# A minibinder against a trafficking protein particle complex subunit

A phenylalanine projected from a helix at the centre of the site, on a trafficking protein particle complex subunit from *Phaeodactylum tricornutum*. Facing it was a minibinder of 69 residues. All structures and binding outcomes here were computed, and none was backed by experiment.

Target sequence: MSQAQSALLLVIVGRNEPLYEANLLASANNSTAAQLQQSETMTRQNYFVTHSALDLVEKAAFTTHSMYLRVVDKVNQQQVSAFLTAGHTKFMLLHGGHRHRHNEDTIRGFFQDLYELYVKVPLNPLRPYDSPIRSDNFNRRVRALANRYFA

Starting binder: SRRARIARLDQIARQIMRERDPEEKFELYAEFYYLFLKYGVRSRRAKRILKELIRQYHRERRRQERARQ

Folding the sequences together gives this model.
Amino acid sequence: MSQAQSALLLVIVGRNEPLYEANLLASANNSTAAQLQQSETMTRQNYFVTHSALDLVEKAAFTTHSMYLRVVDKVNQQQVSAFLTAGHTKFMLLHGGHRHRHNEDTIRGFFQDLYELYVKVPLNPLRPYDSPIRSDNFNRRVRALANRYFA
Amino acid sequence: SRRARIARLDQIARQIMRERDPEEKFELYAEFYYLFLKYGVRSRRAKRILKELIRQYHRERRRQERARQ
Repeated sequence: MSQAQSALLLVIVGRNEPLYEANLLASANNSTAAQLQQSETMTRQNYFVTHSALDLVEKAAFTTHSMYLRVVDKVNQQQVSAFLTAGHTKFMLLHGGHRHRHNEDTIRGFFQDLYELYVKVPLNPLRPYDSPIRSDNFNRRVRALANRYFA
Repeated sequence: SRRARIARLDQIARQIMRERDPEEKFELYAEFYYLFLKYGVRSRRAKRILKELIRQYHRERRRQERARQ
């Protein structure tokens, strides 16, 4: 019987635009066509839930001086945790479902290390601020970081 | 084309406004956002529509949660 899909989805959002998205849940290479279609549907839903939580970040930011905002939204058995940088970039992590709910210390550590990686991303000086992050090196480092914290 | 991508997003937005079934509406929200990302449309119109849809989504969630209490 198919279980409810676990989620581990990172979205980095600038002022008003997504800059980077990564599904960090390990893929099964032996999935059937039906499982792949169901996975794509769940992925679309997960992206929307994660982005929609941005409306809740402003309220959470009012209650703390910390960049780590903790859980800002809960939807079904999933949670969205957020981290708001001084430059108004948001790190949004959707996590939860069966066996993938992670404690606050793990998520805080991941966000702190992600922030250090993020501030080191070289920006093309000709691109506007809030440009998408398309670096393959950044993507590999994000995925390696996620493996360290969530595997 | 860019015009066709924007028109598709407008079509879905109109479907969302008319849909009454919460489950079907949620799937339409998800489809809108997925295509918004996939198409790469960053127009002010598309961003405004997305922001309005997200606000509507949260209002409906709060209403449904109150009705269950």

That phenylalanine, target F48, was surrounded by F26, Y29 and Y33 from the binder's second helix and I54 and Y57 from its third. Each design swapped residues in the parent, the best binder up to that point.

## The aromatic centre and its borders

After a swap of L to Y at position 50, in the third helix, the parent remained the better predicted binder. Leucine had only grazed target H51, whereas tyrosine lay against it and formed a hydrogen bond. Binder H58 lost contact with target D55, however, perhaps the price of accommodating the ring.

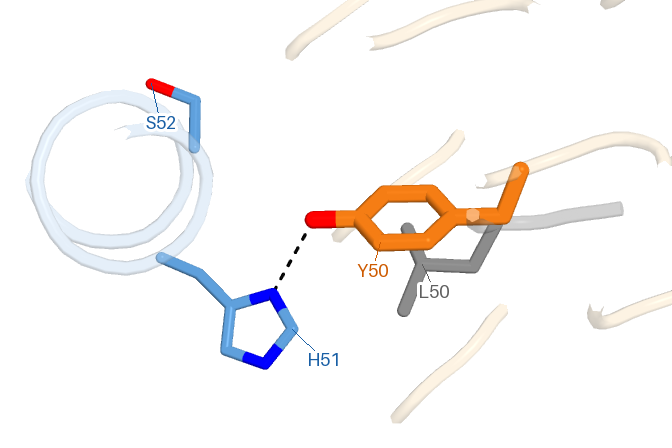
L to Y at position 50, with the old side chain gray, the new one orange, and target H51 and S52 blue. Throughout, dashed lines are the polar contacts of just the one model drawn; only those that persist from model to model count as bonds in the text.

The design carrying Y to W at position 29 showed a large loss of predicted affinity. Tyrosine had rested on target F48, and with tryptophan no reliable complex emerged. The larger ring system probably did not fit.

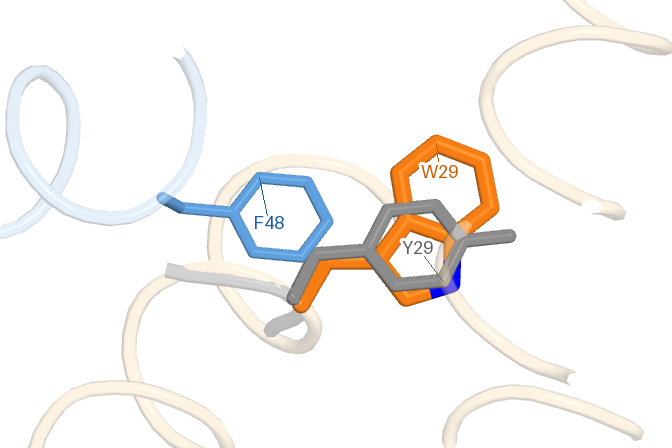
Y to W at position 29, beside target F48.

A design combining E to Y at position 27 with R to Y at position 61 was expected to bind far less tightly than the parent. Binder E27 had merely brushed target Q45, while R61 had formed a salt bridge with target D73 and a hydrogen bond to the K74 backbone. The new binder's placement was uncertain, and neither swap could be blamed alone.

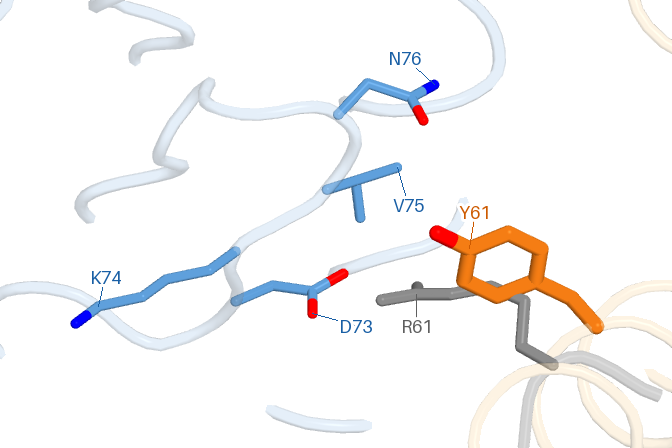
R to Y at position 61, with target D73, K74, V75 and N76.

With I to K at position 54, predicted affinity fell sharply. Isoleucine had nestled against target F48, S52 and D55, and the lysine design found no dependable binding position. Burying a charge there likely cost more than the nearby aspartate could repay.

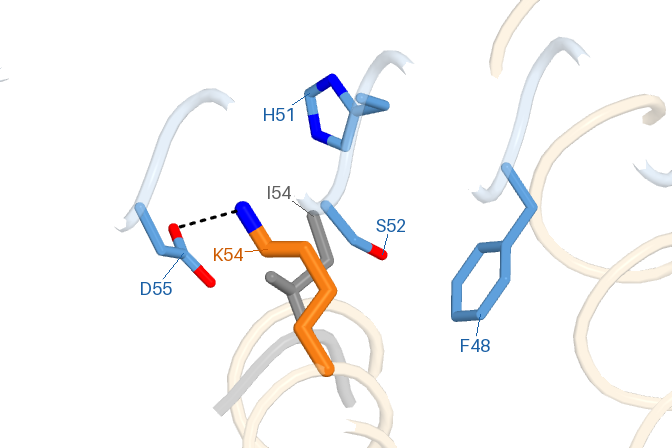
I to K at position 54, among target F48, H51, S52 and D55.

## The charged rim

The design with Y to K at position 34, in the second helix, was predicted to bind less tightly than the parent. Both side chains leaned on target R44, but lysine brought a positive charge close to the arginine, suggesting repulsion. Binder F26 also lost its contact with target F48.

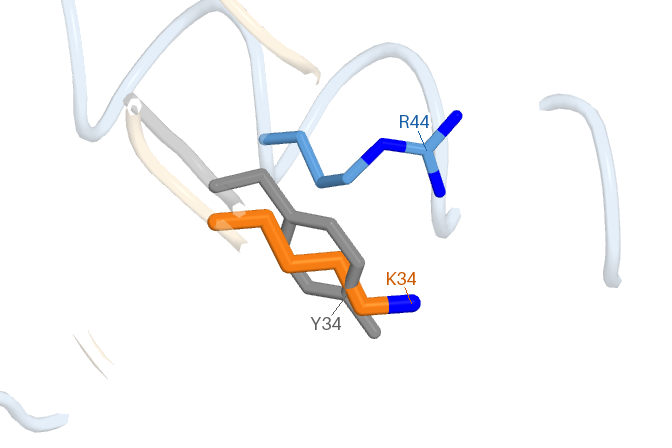
Y to K at position 34, next to target R44.

Swapping R to L at position 61 left the parent the stronger binder in the prediction. The salt bridge to target D73 and the hydrogen bond to the K74 backbone gave way to a glancing touch on V75. This edge appeared to reward a long, charged hydrogen-bond donor.

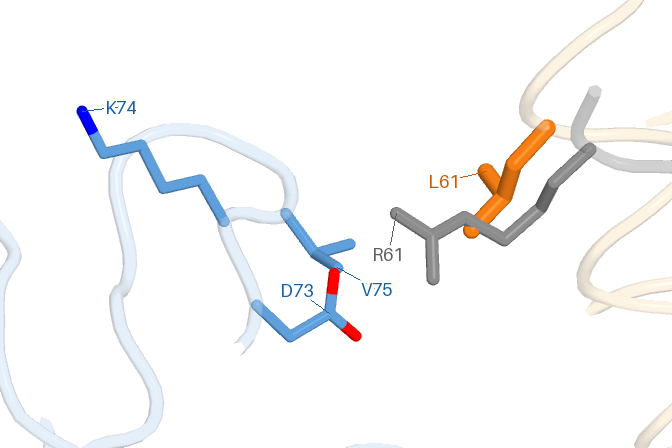
R to L at position 61, with target D73, K74 and V75.

Relative to the parent, K to E at position 47 brought a loss of computed affinity. This third-helix lysine had paired with target E17, whereas glutamate held no lasting contact, presumably because the two acids repelled. Binder R42, in a loop, also stopped packing against E17.

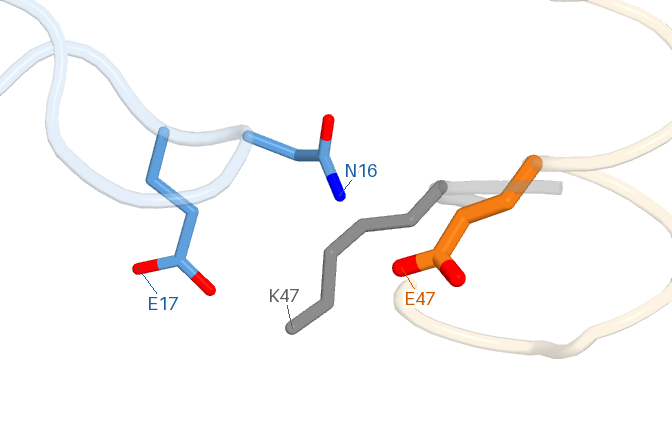
K to E at position 47, near target N16 and E17.

## Along the target helix

The design with A to I at position 30 was expected to bind less tightly than the parent. Alanine had fitted against target R44 and Q45, and the isoleucine design could not be placed with confidence. A branched side chain may have held the helices apart.

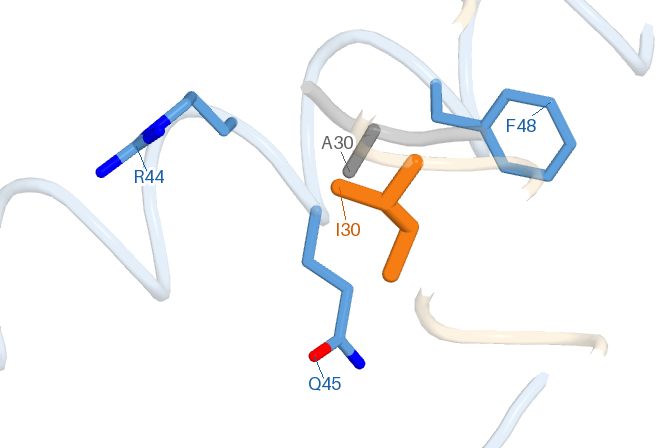
A to I at position 30, facing target R44, Q45 and F48.

With Y to V at position 57, modelled affinity dropped steeply. Tyrosine had covered target F48 and S52, and valine yielded no trustworthy complex. It was probably too short to replace the ring.

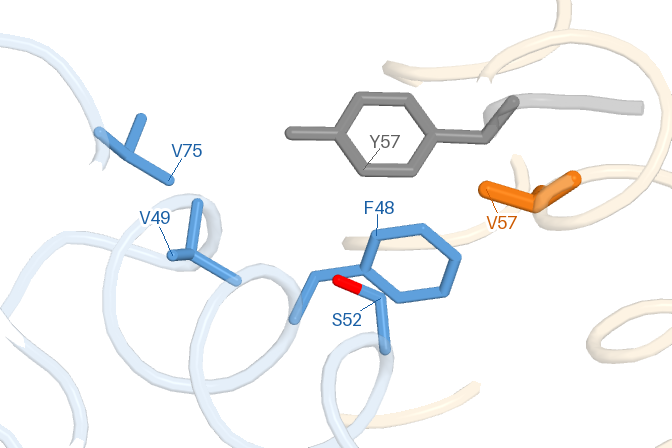
Y to V at position 57, with target F48, V49, S52 and V75.

The design with Y to M at position 57 was predicted to bind far more weakly than the parent. Its arrangement on the target was also unresolved. Since methionine offered more reach than valine, hydrophobic length alone seemed no substitute for tyrosine against target F48.

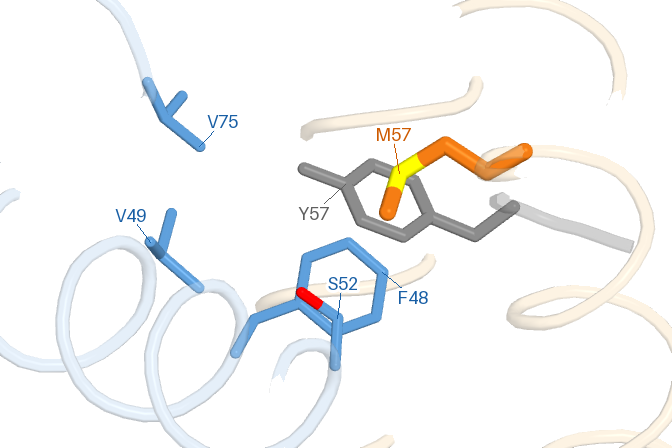
Y to M at position 57, with target F48, V49, S52 and V75.

## The binder's second helix and its neighbours

With E to D at position 31, the parent was outperformed in predicted binding, and this design took its place. Neither acid made a persistent target contact at this stage, so the contacts did not explain the gain.

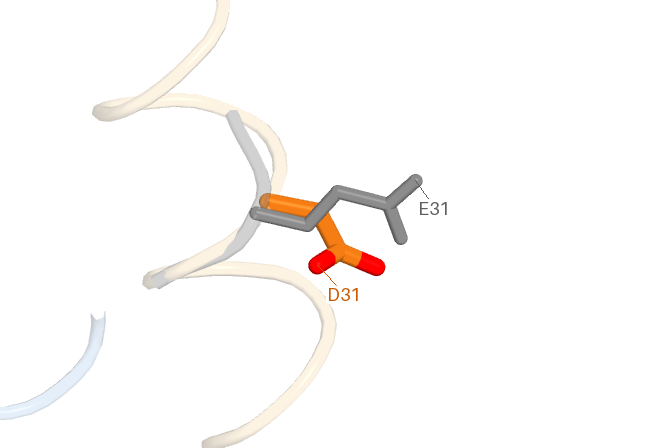
E to D at position 31, with no target residue near enough to draw.

Compared with that new parent, the design carrying L to R at position 37 gained predicted affinity, and the swap was kept. Leucine had rested on P18 in a target loop, while arginine formed a salt bridge with E21 on a target strand. The charge pair was apparently worth more than the nonpolar contact.

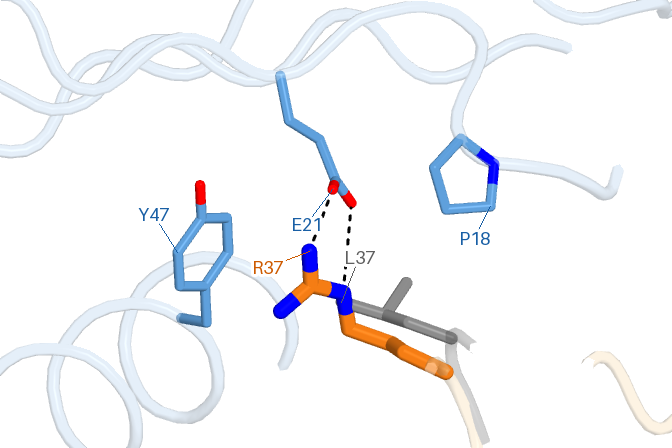
L to R at position 37, with target P18, E21 and Y47.

A design joining L to D at position 50 with I to A at position 54 was expected to bind much less tightly than the parent. The leucine had skimmed target H51, and the isoleucine had sat against target S52 and D55. No convincing complex remained. Stripping hydrophobic bulk from the third helix was a plausible cause, though the swaps were not tested separately.

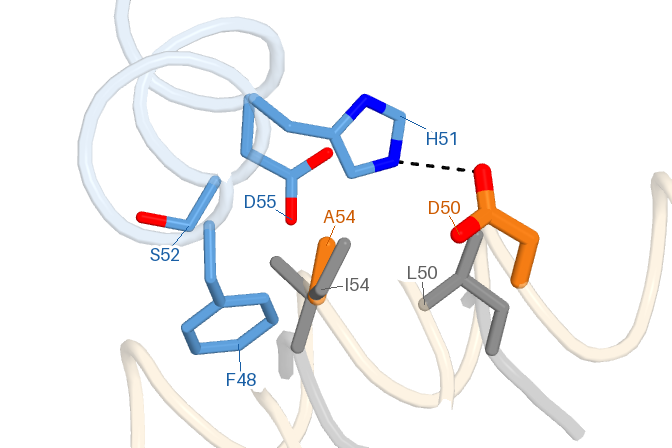
L to D at position 50 and I to A at position 54, with target F48, H51, S52 and D55.

With A to M at position 30, computed affinity fell a long way. Methionine kept alanine's contacts with target R44 and Q45 and reached F48 too. Binder L50 settled onto target H51, while binder F26 lost target V49. As with isoleucine, extra bulk seemed to disturb a close fit, despite the added contacts.

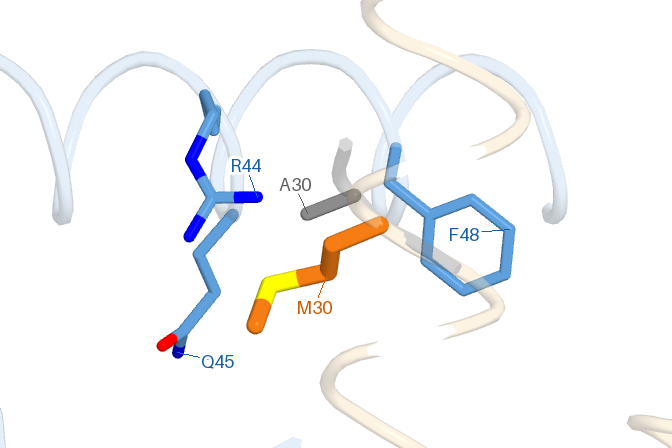
A to M at position 30, facing target R44, Q45 and F48.

The design with F to L at position 26 and Y to H at position 34 was predicted to bind more tightly than the parent, and both swaps were carried forward. Leucine retained target Q45 and F48 but gave up V49, and histidine lay against target R44 as tyrosine had. The contacts offered no clear reason for the gain, and neither swap could claim it alone.

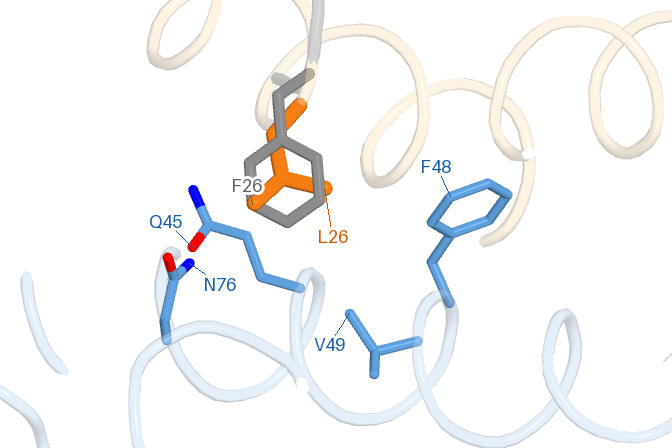
F to L at position 26, with target Q45, F48, V49 and N76.

## Toward the ends of the binder's helices

After Y to M at position 57 together with R to V at position 61, the parent was by far the better predicted binder. Methionine touched target F48 but not S52. Valine lacked arginine's polar bonds and only grazed target K74 and V75. Binder H58 switched its hydrogen bond from the target's S52 backbone to D73, and binder L26 and R37 lost contact with target F48 and Y47, respectively. Disturbance so far away suggested that the whole binder had shifted.

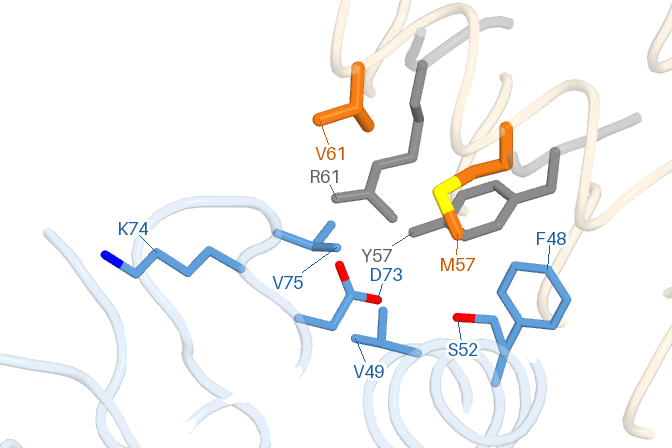
Y to M at position 57 and R to V at position 61, with target F48, S52, D73, K74 and V75.

The design carrying R to F at position 37 showed a large loss of predicted affinity. Arginine had bridged to target E21 and leaned on Y47, whereas phenylalanine lay against target P18 and H51. Binder Y33 lost its hydrogen bond to H51, possibly through crowding, and binder H58 parted from target L56. New contacts from binder K38 to target E21 and binder R42 to target E17 evidently did not compensate.

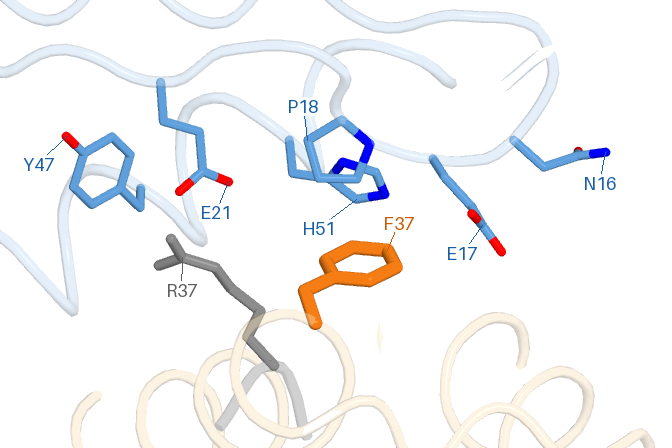
R to F at position 37, among target E17, P18, E21, Y47 and H51.

The design with R to A at position 68 was expected to bind about as well as the parent, which was retained. Near the tip of the third helix, neither side chain engaged the target consistently.

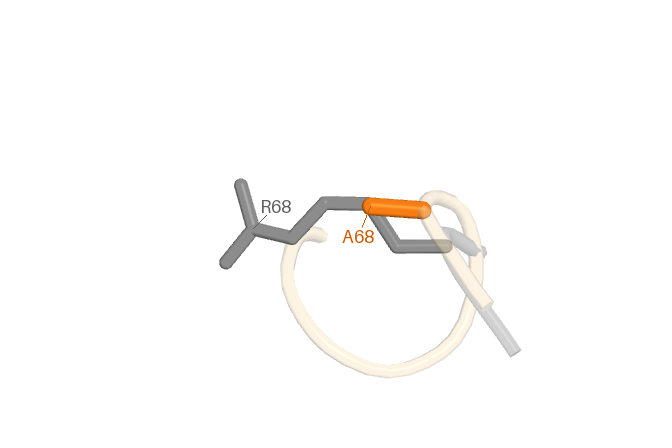
R to A at position 68, with no target residue near enough to draw.

## What the site asked of a binder

The best design combined F to L at position 26, E to D at position 31, Y to H at position 34 and L to R at position 37. It was predicted to bind far better than the start, through a confidently modelled interface. In that complex binder D31 formed a salt bridge with target R44, a contact not seen when the swap was first made.

Final binder: SRRARIARLDQIARQIMRERDPEEKLELYADFYHLFRKYGVRSRRAKRILKELIRQYHRERRRQERARQ

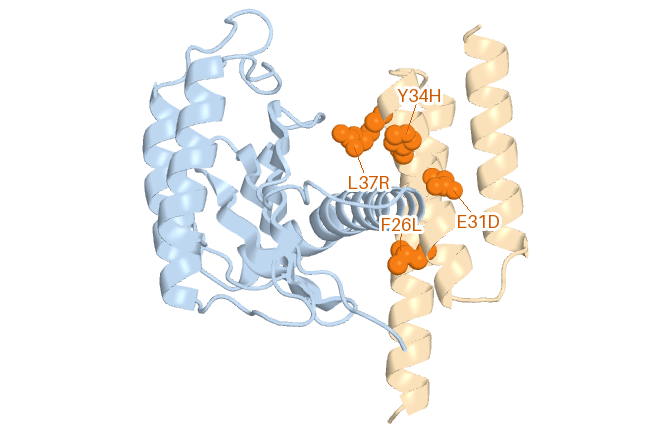
The final complex, with the target pale blue, the binder pale orange and the changed side chains as orange spheres.

The predictions favored a snug, uncharged collar around target F48: tyrosines at binder positions 29, 33 and 57, isoleucine at 54, a nonpolar residue at 26 and a small alanine at 30. Around it they favored complementary charges, with binder R37 meeting target E21, R61 meeting D73 and D31 meeting R44, and lysine preferred to glutamate at binder position 47. Binder Y33 and H58 supplied hydrogen bonds to target H51 and the S52 backbone, though neither was varied.

They disfavored added bulk at binder positions 29, 30 and 50, lysine at 34 or 54, phenylalanine at 37, and aliphatic replacements at 57 or 61. Extra contacts alone were a poor guide, and a close fit with matched charges appeared to matter more.